# Minibinder changes at the surface of a hydrogenase expression/formation protein

The target was a hydrogenase expression/formation protein from Gammaproteobacteria, possibly a single domain of it. No laboratory affinity measurements stand behind this section; structures and binding outcomes alike were computed.

Target sequence: MSALIDRLTTEQGYPVAKLDTIDDLVAANDFLVLFFTNDPARCPESNDVAVILPELQWAFQNRFQVAVVDRESEQALKKRYPFNQWPALVVLQRGIPLEVISRVRDWAEYRAILEPLLVAGSQSEQPISNTRLS

The site was formed by target helices and adjoining loops. It mixed greasy residues (Leu4, Val51, Ile52, Trp58, Trp107) with charged ones (Arg7, Asp48, Glu55, Asp106). The starting binder, a 68-residue minibinder, met it with two helices.

Starting binder sequence: SKDELEEELLEIVKALIRKNNLSPSEFVDFWKIASRFVEKVEDINSEELEKKIEEMFKEFLKAREKLQ

In silico complex, binder last:
């Protein structure tokens, strides 16, 4: 696992999604984004997405939680939440997959996909503890 | 190593964005430019990296000012 991805769980505090914890994560979070990284040595865009994710979450006022998918659970969770290309962000609402964002994207693309999903039915809290650019 | 170079890059980019109070959009767009440079560069030390990234950042800001 790369240092940039490791910092998502060790510094940013994102939970790790495993096959045996995914249901708890889904139950705790109205919107949950699963980050599937593959092997970063073979999939270097995973590092780009890892850098982007905290900024993206902050820009959407923490309306979604992020979980980094455990490498040993990736194949099992991919069967449950399918996607075609690596890396992938799978956007869940109450456990229902709404969208898949594969590969690193431009800001405008992230906004075009996420903004309509997050607008309608959610009243997000404004957490003070999520520090931008930490 | 490449991992160490990307970690150093992240700290440089964070500092530049904070000093200039730039948006998440600008962070994401500049990160993609800077990371592509780092993927292609060979044998760069920390001082050379920081100098080159600062040059790229100035050009990035100049280009975005023209679009506004």
């Amino acid at each position: 696992m790369s240092a940039l991805i490791d910092r998502l769980t060790t510094e940013q505090g994102y939970p790790v999604a495993k096959l045996d914890t995914i249901d708890d994560l889904v139950a705790a979070n109205d919107f949950l984004v699963l980050f599937f990284t593959n092997d970063p040595a073979r999939c270097p865009e995973s590092n780009d997405v890892a850098v982007i994710l905290p900024e993206l979450q902050w820009a959407f006022q923490n309306r979604f939680q992020v979980a980094v998918v455990d490498r040993e659970s990736e194949q099992a969770l991919k069967k449950r939440y399918p996607f075609n290309q690596w890396p992938a962000l799978v956007v869940l609402q109450r456990g229902i997959p709404l969208e898949v964002i594969s590969r690193v994207r431009d800001w405008a693309e992230y906004r075009a996909i996420l903004e309509p999903l997050l607008v309608a039915g959610s009243q997000s809290e404004q957490p003070i503890s999520n520090t931008r650019l930490s | 190593s490449k991992d160490e170079l990307e970690e150093e890059l992240l700290e440089i980019v964070k500092a530049l964005i904070r000093k200039n109070n730039l948006s998440p959009s600008e962070f994401v767009d500049f990160w993609k430019i800077a990371s592509r440079f780092v993927e292609k560069v060979e044998d760069i030390n920390s001082e050379e990296l920081e100098k080159k990234i600062e040059e790229m950042f100035k050009e990035f800001l100049k280009a975005r000012e023209k679009l506004q």

In the starting model, binder helix 1 placed Glu7 and Glu11 by target Arg7, and Leu10 against Leu4 and Val51. Helix 2 supplied Phe27, Val28 and Trp31, with Lys32 and Arg36 facing target acids. In each round below, changes were made to the best design so far, called the parent.

## 1. Glu7→Val, Phe27→Ile and Trp31→Tyr

In the parent, Glu7 touched target Ala3 and formed a salt bridge with Arg7. Phe27 lay against Val51 and Glu55, while Trp31 covered Asp48 and Val51 and hydrogen-bonded to Asp48. Looking at the three changes together, the predicted binding verdict was strongly unfavorable, and the parent was kept. The variant's placement could not be modelled reliably, so its new contacts are unknown. All three replacements were smaller than the originals, which may have cost contact area, but the loss cannot be assigned to any one of them.

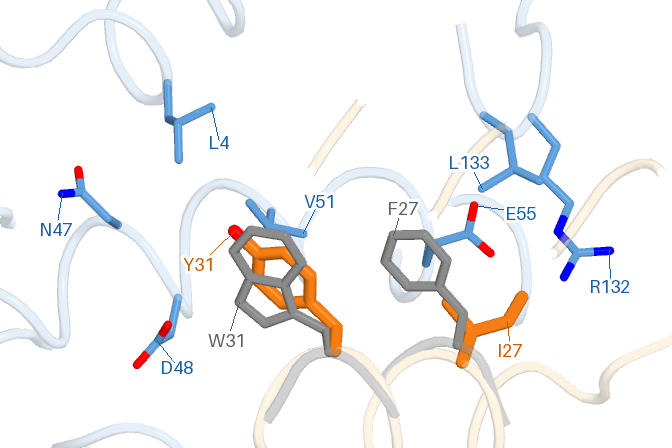
Close-up of Trp31→Tyr and Phe27→Ile, laid onto the earlier design's pose, with old side chains in gray, new ones in orange and target residues, including Asp48, Val51 and Glu55, in blue. Dashes in these pictures mark polar contacts in a single prediction; the discussion ignores those that don't recur across predictions.

## 2. Trp31→Tyr

This round changed Trp31 alone, the helix 2 residue that rested on target Asp48 and Val51 and hydrogen-bonded to Asp48. What the Trp31→Tyr variant did to predicted binding, relative to the parent, was reduce it greatly; the parent stayed. No dependable pose was available to show what Tyr31 touched. Tyrosine is aromatic and can hydrogen-bond, so the likelier shortfall was its smaller ring surface.

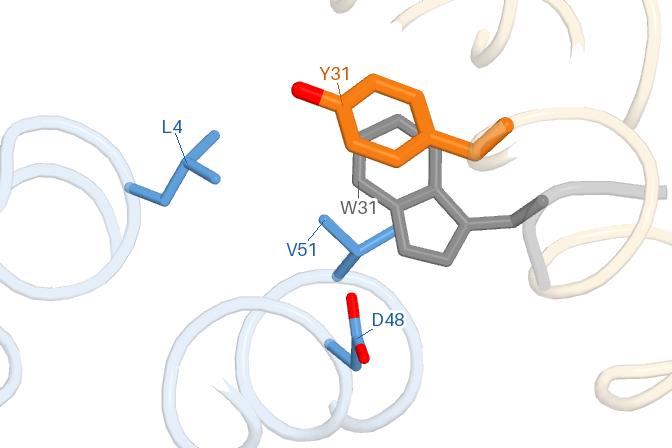
Close-up of Trp31→Tyr beside target residues Leu4, Asp48 and Val51.

## 3. Glu7→Asn, Leu22→Phe and Phe27→His

Glu7 again gave up its place by target Ala3 and Arg7, and Phe27 its place on Val51 and Glu55. Leu22, in the loop between the helices, had no steady target contact. The sequence containing these three changes was predicted to bind the target much more loosely, and the parent was retained. The new contacts could not be read with confidence. Histidine is more polar than phenylalanine and may have suited the Val51 surface poorly, although the three effects were not separated.

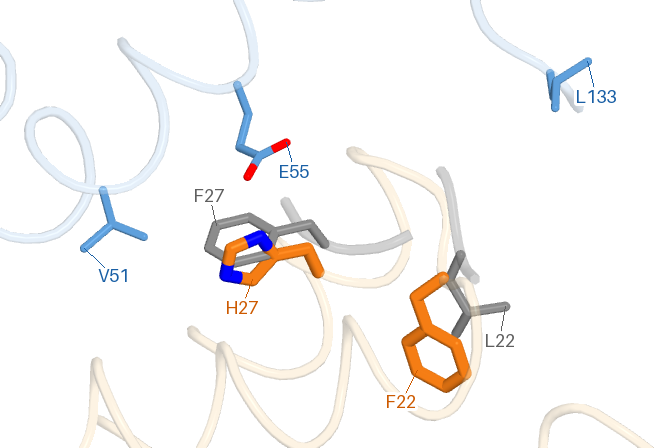
Close-up of Phe27→His and Leu22→Phe near target residues Val51, Glu55 and Leu133.

## 4. Val28→Gly

Val28, on helix 2, sat against target Ile52 and Trp107. The target and the Val28→Gly variant were predicted to associate far less readily than the target and the parent, which therefore remained in place. The modelled pose was too uncertain to list replacement contacts. Glycine has no side chain with which to fill the space beside Ile52 and Trp107, and this probably explains much of the loss.

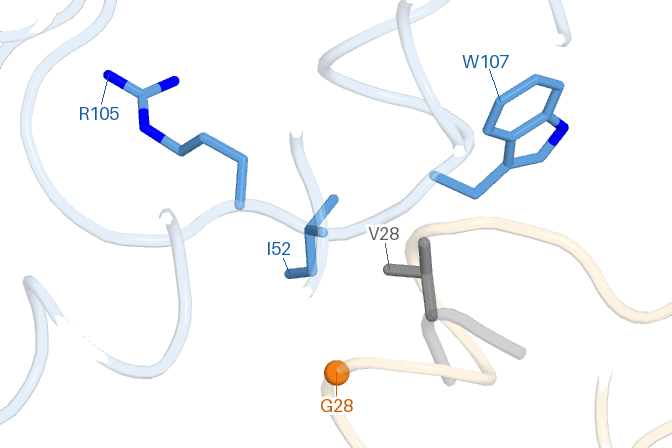
Close-up of Val28→Gly with target residues Ile52, Arg105 and Trp107.

## 5. Glu11→Gln

Glu11, on helix 1, formed a salt bridge with target Arg7. The predicted interaction between the target and the Glu11→Gln variant suffered plainly, and the parent was not replaced. Gln11 made no steady contact with the target. Glutamine is close to glutamate in size but carries no charge, so the lost attraction to Arg7 is the probable cause.

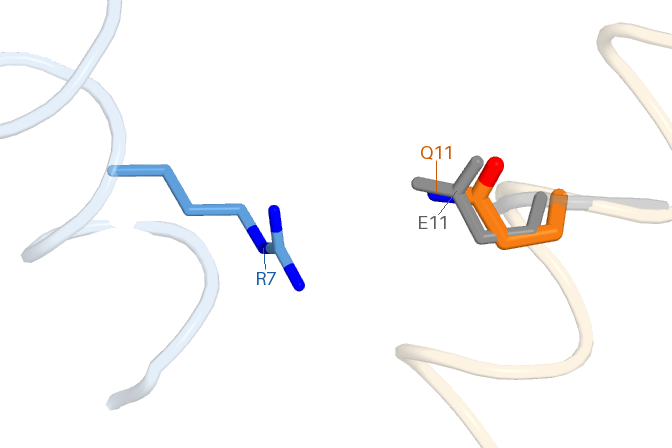
Close-up of Glu11→Gln facing target residue Arg7.

## 6. Phe27→Tyr

Here Phe27, which lay on target Val51 and Glu55, was changed by itself. Due to Phe27→Tyr, the predicted interaction was severely undermined, and the parent carried on. Where Tyr27 settled could not be established. The change keeps the aromatic ring and adds a hydroxyl, so a polar group near greasy Val51 may have been poorly accommodated.

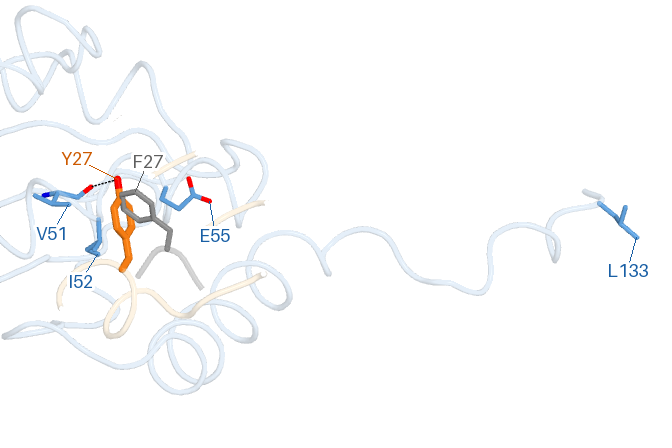
Close-up of Phe27→Tyr among target residues Val51, Ile52, Glu55 and Leu133.

## 7. Glu39→Tyr

Glu39, towards the end of helix 2, sat near target Asp48, placing two negative charges close together. Looking at Glu39→Tyr, the predicted binding verdict was strongly favorable, and this variant became the new parent. The Tyr39 side chain rested on Pro44 and hydrogen-bonded to that residue's backbone; elsewhere, binder Glu6 gained contact with Leu4. The gain probably came from exchanging a repelled acid for a neutral aromatic ring that could cover Pro44.

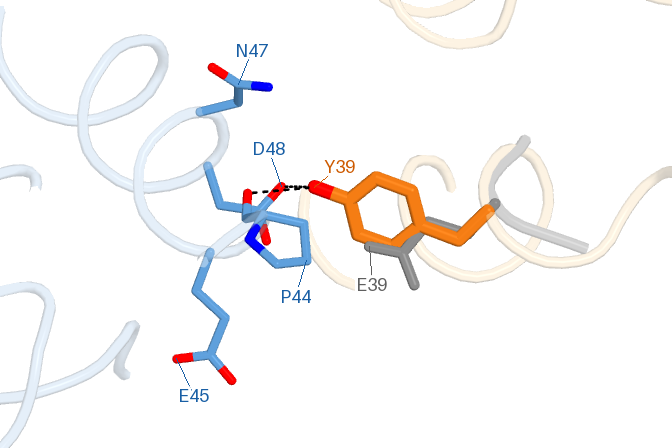
Close-up of Glu39→Tyr with target residues Pro44, Glu45, Asn47 and Asp48.

## 8. Phe27→His, Trp31→Phe and Lys32→Phe

Phe27 and Trp31 kept their earlier roles in the new parent, on Val51 and Glu55 and on Asp48 and Val51. Lys32 lay along target Val104 and Arg105 and paired with Asp106 in a salt bridge. What this triple variant did to predicted binding, relative to the parent, was reduce it greatly, so the parent stood. Its contacts could not be modelled with confidence. Phe31 lacks the nitrogen that lets tryptophan hydrogen-bond, a possible contributor, but the changes came as a set.

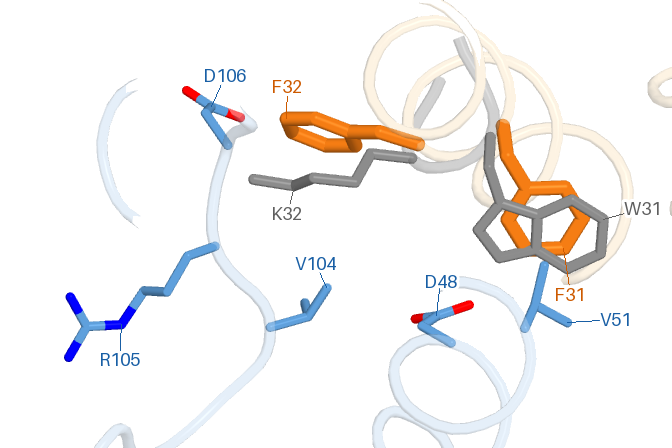
Close-up of Lys32→Phe and Trp31→Phe, laid onto the earlier design's pose, with target residues Asp48, Val51, Val104 and Asp106.

## 9. Glu6→Asp, Asp29→Glu and Trp31→Ile

Glu6 touched target Leu4 and hydrogen-bonded to Asn47, though it was also near acidic Asp48. Asp29 lay near Asp106, an unfavorable pairing, while its side chain hydrogen-bonded to the backbone of Trp107. Trp31 was as before. The sequence containing these changes was predicted to bind the target much more loosely, and the parent was kept. No trustworthy pose emerged. Isoleucine offers neither an aromatic ring nor a hydrogen bond at position 31, which may have weighed heavily, but the other two changes cannot be excluded.

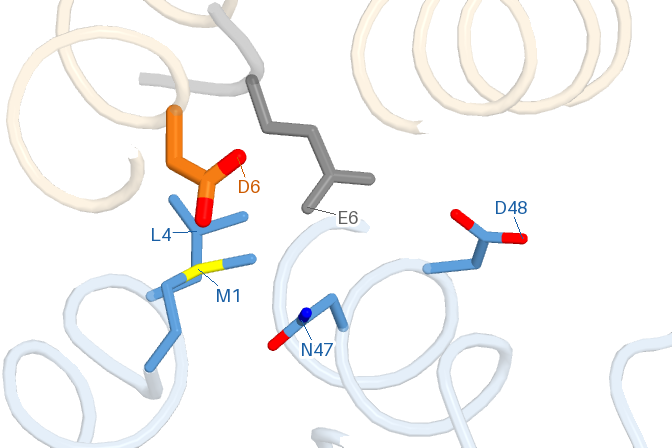
Close-up of Glu6→Asp near target residues Met1, Leu4, Asn47 and Asp48.

## 10. Lys32→Glu

Lys32, whose salt bridge with target Asp106 accompanied contacts to Val104 and Arg105, was changed alone. The target and the Lys32→Glu variant were predicted to associate far less readily than the target and the parent, which was retained. The new side chain's position remained unresolved. The change reversed the charge, so repulsion from Asp106 is the simplest explanation.

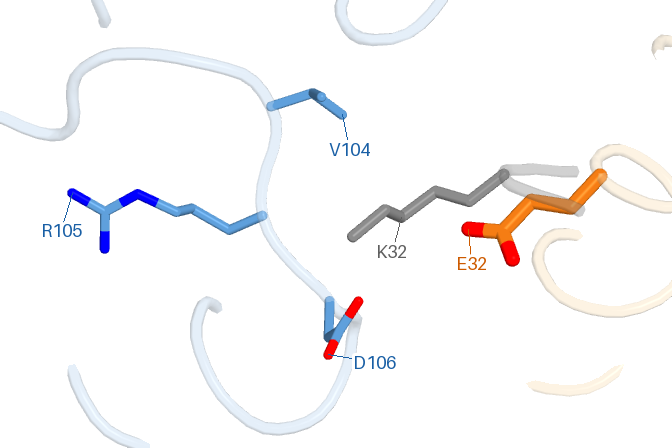
Close-up of Lys32→Glu with target residues Val104, Arg105 and Asp106.

## 11. Ser25→Ala, Val28→Leu and Tyr39→Phe

Ser25 touched target Trp107; Val28 touched Ile52, Trp107 and Tyr110; and Tyr39 covered Pro44 while bonding to its backbone. The predicted interaction between the target and this triple variant was essentially unaffected, and the parent stayed. Ala25 still met Trp107, Leu28 reached Ile52, Asp106 and Tyr110, and Phe39 rested on Ala41 and Pro44 without the hydrogen bond. All three replacements preserved nonpolar contact, which may explain the small net effect, though offsetting changes remain possible.

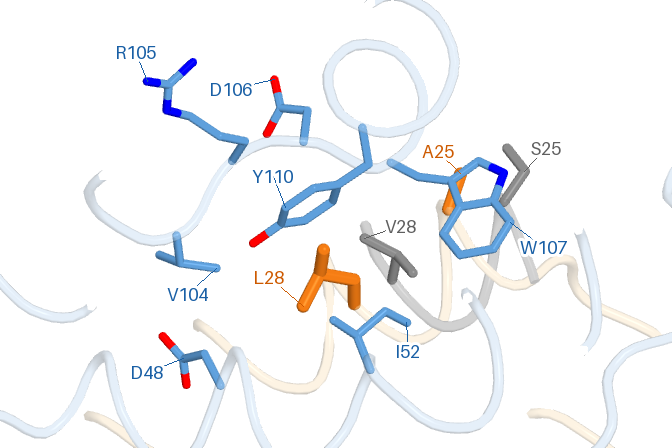
Close-up of Val28→Leu and Ser25→Ala near target residues Ile52, Asp106, Trp107 and Tyr110.

## 12. Glu7→Lys, Glu11→Arg and Arg36→Gln

Glu7 and Glu11 both formed salt bridges with target Arg7, and Arg36 formed one with Asp48. Due to these three changes, the predicted interaction was severely undermined, leaving the parent in place. Lys7 still touched Ala3, but Arg11 and Gln36 had no steady target contact. The set removed all three salt bridges and brought extra positive charge towards Arg7, a likely shared cause that cannot be divided among the positions.

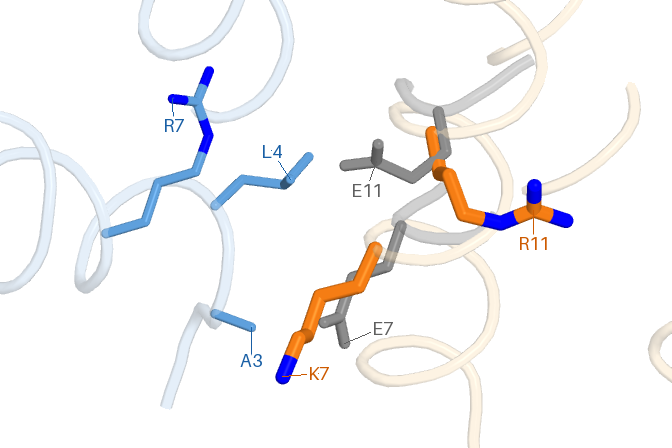
Close-up of Glu7→Lys and Glu11→Arg with target residues Ala3, Leu4 and Arg7.

## 13. Glu7→Leu, Pro24→Arg and Lys32→Leu

Glu7 touched target Ala3 and paired with Arg7. Pro24, at the start of helix 2, lay against Trp58, Ala59 and Trp107, and Lys32 held its salt bridge with Asp106. Looking at the three changes together, the predicted binding verdict was favorable, and the variant became the parent. Leu7 kept Ala3, and Leu32 touched Asp48, Val104 and Asp106. Arg24 met Glu55, Trp58, Trp107 and Ile128, with a salt bridge to Glu55 and a hydrogen bond to the backbone of Arg132. Arg24's charge match with Glu55 may have helped, but the gain belongs to the set. It came even though Glu11 lost its salt bridge with Arg7.

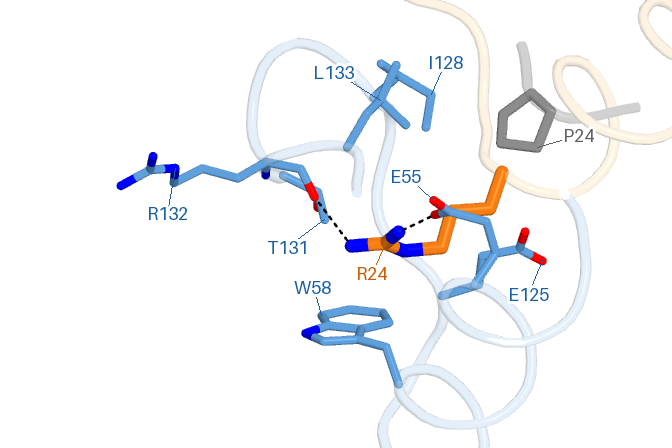
Close-up of Pro24→Arg with target residues Glu55, Trp58, Ile128 and Arg132.

## 14. Leu10→Pro, Lys14→Tyr and Tyr39→Thr

Leu10 lay on target Val51. Lys14 touched Leu133 and bonded to the backbone of Ser134, despite nearby Arg7. Tyr39 now hydrogen-bonded to Asp48 as well as to the backbone of Pro44. What this variant did to predicted binding, relative to the parent, was reduce it greatly, and the parent remained. Pro10 made only marginal contact, Tyr14 moved onto Ile128, and Thr39 touched nothing steadily. Proline commonly disrupts helices, so Leu10→Pro may have disturbed helix 1, but the round does not isolate it.

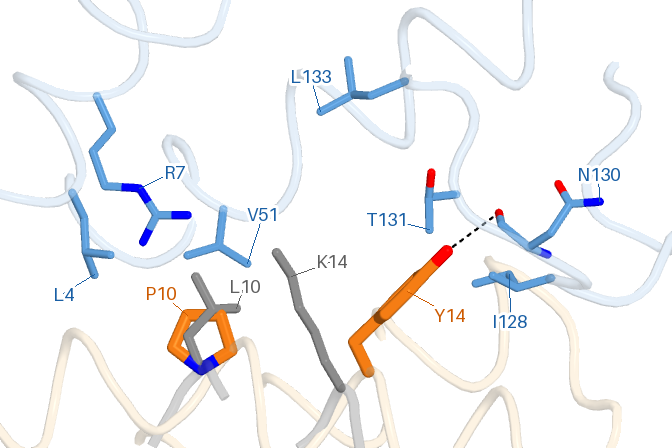
Close-up of Lys14→Tyr and Leu10→Pro near target residues Leu4, Val51, Ile128 and Leu133.

## 15. Arg24→His, Leu32→Ile and Arg36→Tyr

Arg24 held Glu55 and the Arg132 backbone, Leu32 touched Asp48, Val104 and Asp106, and Arg36 formed a salt bridge with Asp48. The sequence containing these changes was predicted to bind the target much more loosely, so the parent was kept. His24 retained a hydrogen bond to Glu55 and contacts with Trp58 and Ile128, Ile32 shifted to Ile52, and Tyr36 found no steady partner. Losing the positive charge opposite Asp48 is one plausible cause among the three changes.

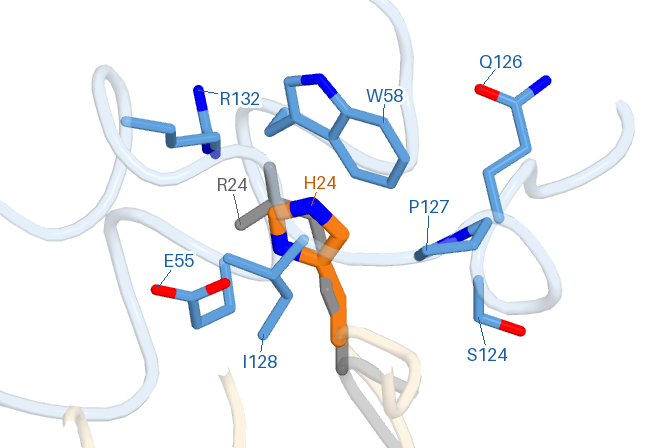
Close-up of Arg24→His with target residues Glu55, Trp58, Ile128 and Arg132.

## 16. Phe27→Ile

In the current parent, Phe27 touched target Val51, Glu55 and Leu133. The target and the Phe27→Ile variant were predicted to associate less readily than the target and the parent, by a plain margin, and the parent was retained. Ile27 kept only Glu55, while Lys14 and Arg24 lost their hydrogen bonds to the backbones of Ser134 and Arg132. Isoleucine is nonpolar but smaller than phenylalanine and lacks its ring, which probably left Val51 and Leu133 less well covered.

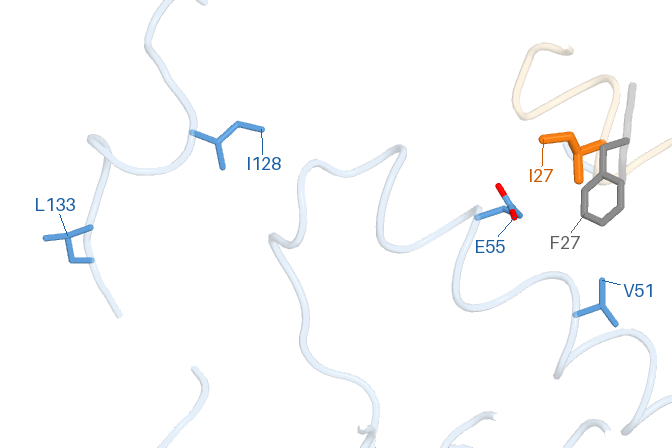
Close-up of Phe27→Ile with target residues Val51, Glu55, Ile128 and Leu133.

## 17. Tyr39→Trp

Tyr39 covered target Pro44 and Asp48 and hydrogen-bonded to Asp48 and the Pro44 backbone. The predicted interaction between the target and the Tyr39→Trp variant was essentially unaffected, and the parent stayed. Trp39 lay on Pro44 and Glu45 without those hydrogen bonds, and the backbone bonds of Lys14 and Arg24 were again absent. The larger aromatic surface may have compensated for the lost polar contacts.

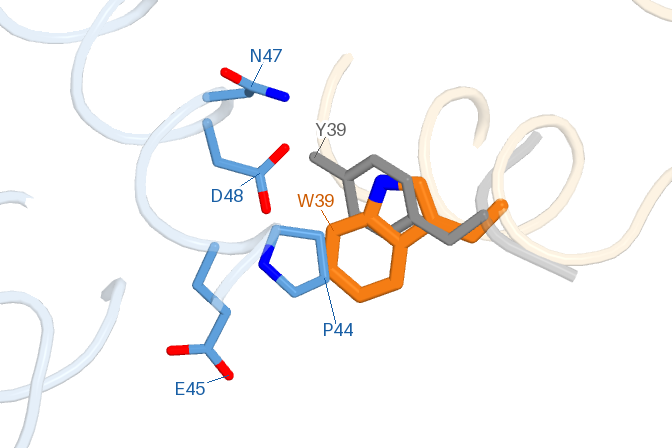
Close-up of Tyr39→Trp with target residues Pro44, Glu45, Asn47 and Asp48.

## 18. Arg18→His

Arg18, on helix 1, touched target Leu133. Due to Arg18→His, the predicted interaction was left essentially undisturbed, and the parent was not replaced. His18 made no steady contact, and the Lys14 and Arg24 backbone bonds were missing here too. Arg18's single contact was probably peripheral.

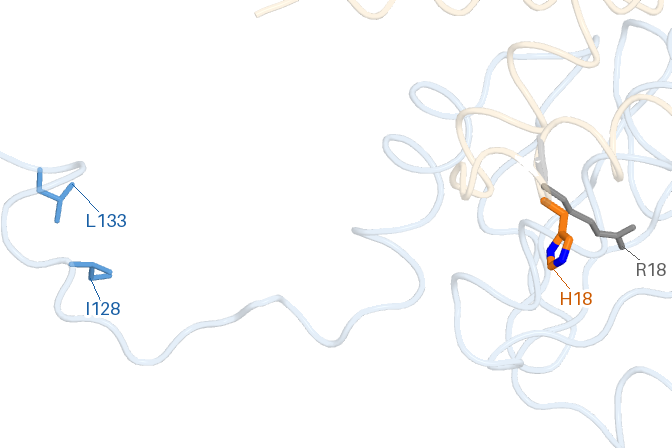
Close-up of Arg18→His near target residues Ile128 and Leu133.

## The best design and what the target wants

The best design overall was the parent from round 13, carrying Glu7→Leu, Pro24→Arg, Lys32→Leu and Glu39→Tyr. Its predicted binding was far better than that of the starting binder.

Best binder sequence: SKDELELELLEIVKALIRKNNLSRSEFVDFWLIASRFVYKVEDINSEELEKKIEEMFKEFLKAREKLQ

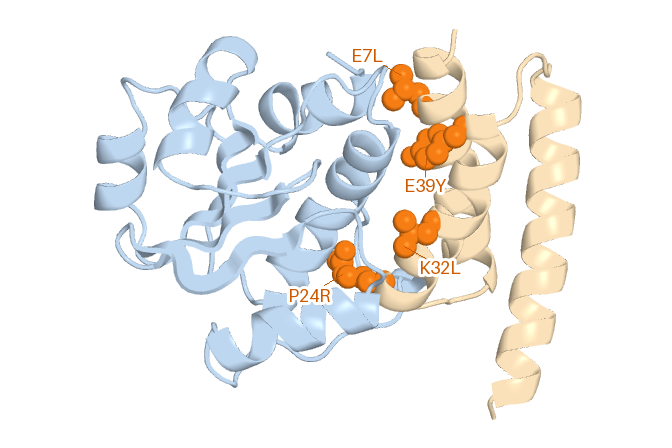
The whole final complex, with the target in pale blue, the binder in pale orange and the side chains that differ from the start as orange spheres.

The predictions favor a binder whose second helix carries most of the interface. Position 27 calls for phenylalanine against Val51, Glu55 and Leu133: tyrosine and isoleucine each lost ground alone, and histidine appeared only in losing sets. Position 31 calls for tryptophan beside Asp48 and Val51; tyrosine failed alone, while phenylalanine and isoleucine fell in sets. Position 28 needs a nonpolar side chain against Ile52, with valine secure, leucine tolerated in a set and glycine to be avoided.

Position 39 favors an aromatic residue over Pro44 rather than an acid beside Asp48. Tyrosine and tryptophan were predicted to be equivalent, and phenylalanine was acceptable within a set. At position 32, glutamate near Asp106 should be avoided; leucine belonged to the improved set, but isoleucine and phenylalanine fell in others. Arginine at 24, facing Glu55, and leucine at 7, against Ala3, share that improvement, so their separate value is unproven. Arginine at 36, opposite Asp48, is best kept, though its replacements were never tested alone.

On the first helix, leucine at 10 suits Val51, and proline there is a poor risk. Glutamate at 11 mattered in the starting design, but its salt bridge with Arg7 was absent from the best one, so its present worth is uncertain. Position 18 appears open to change.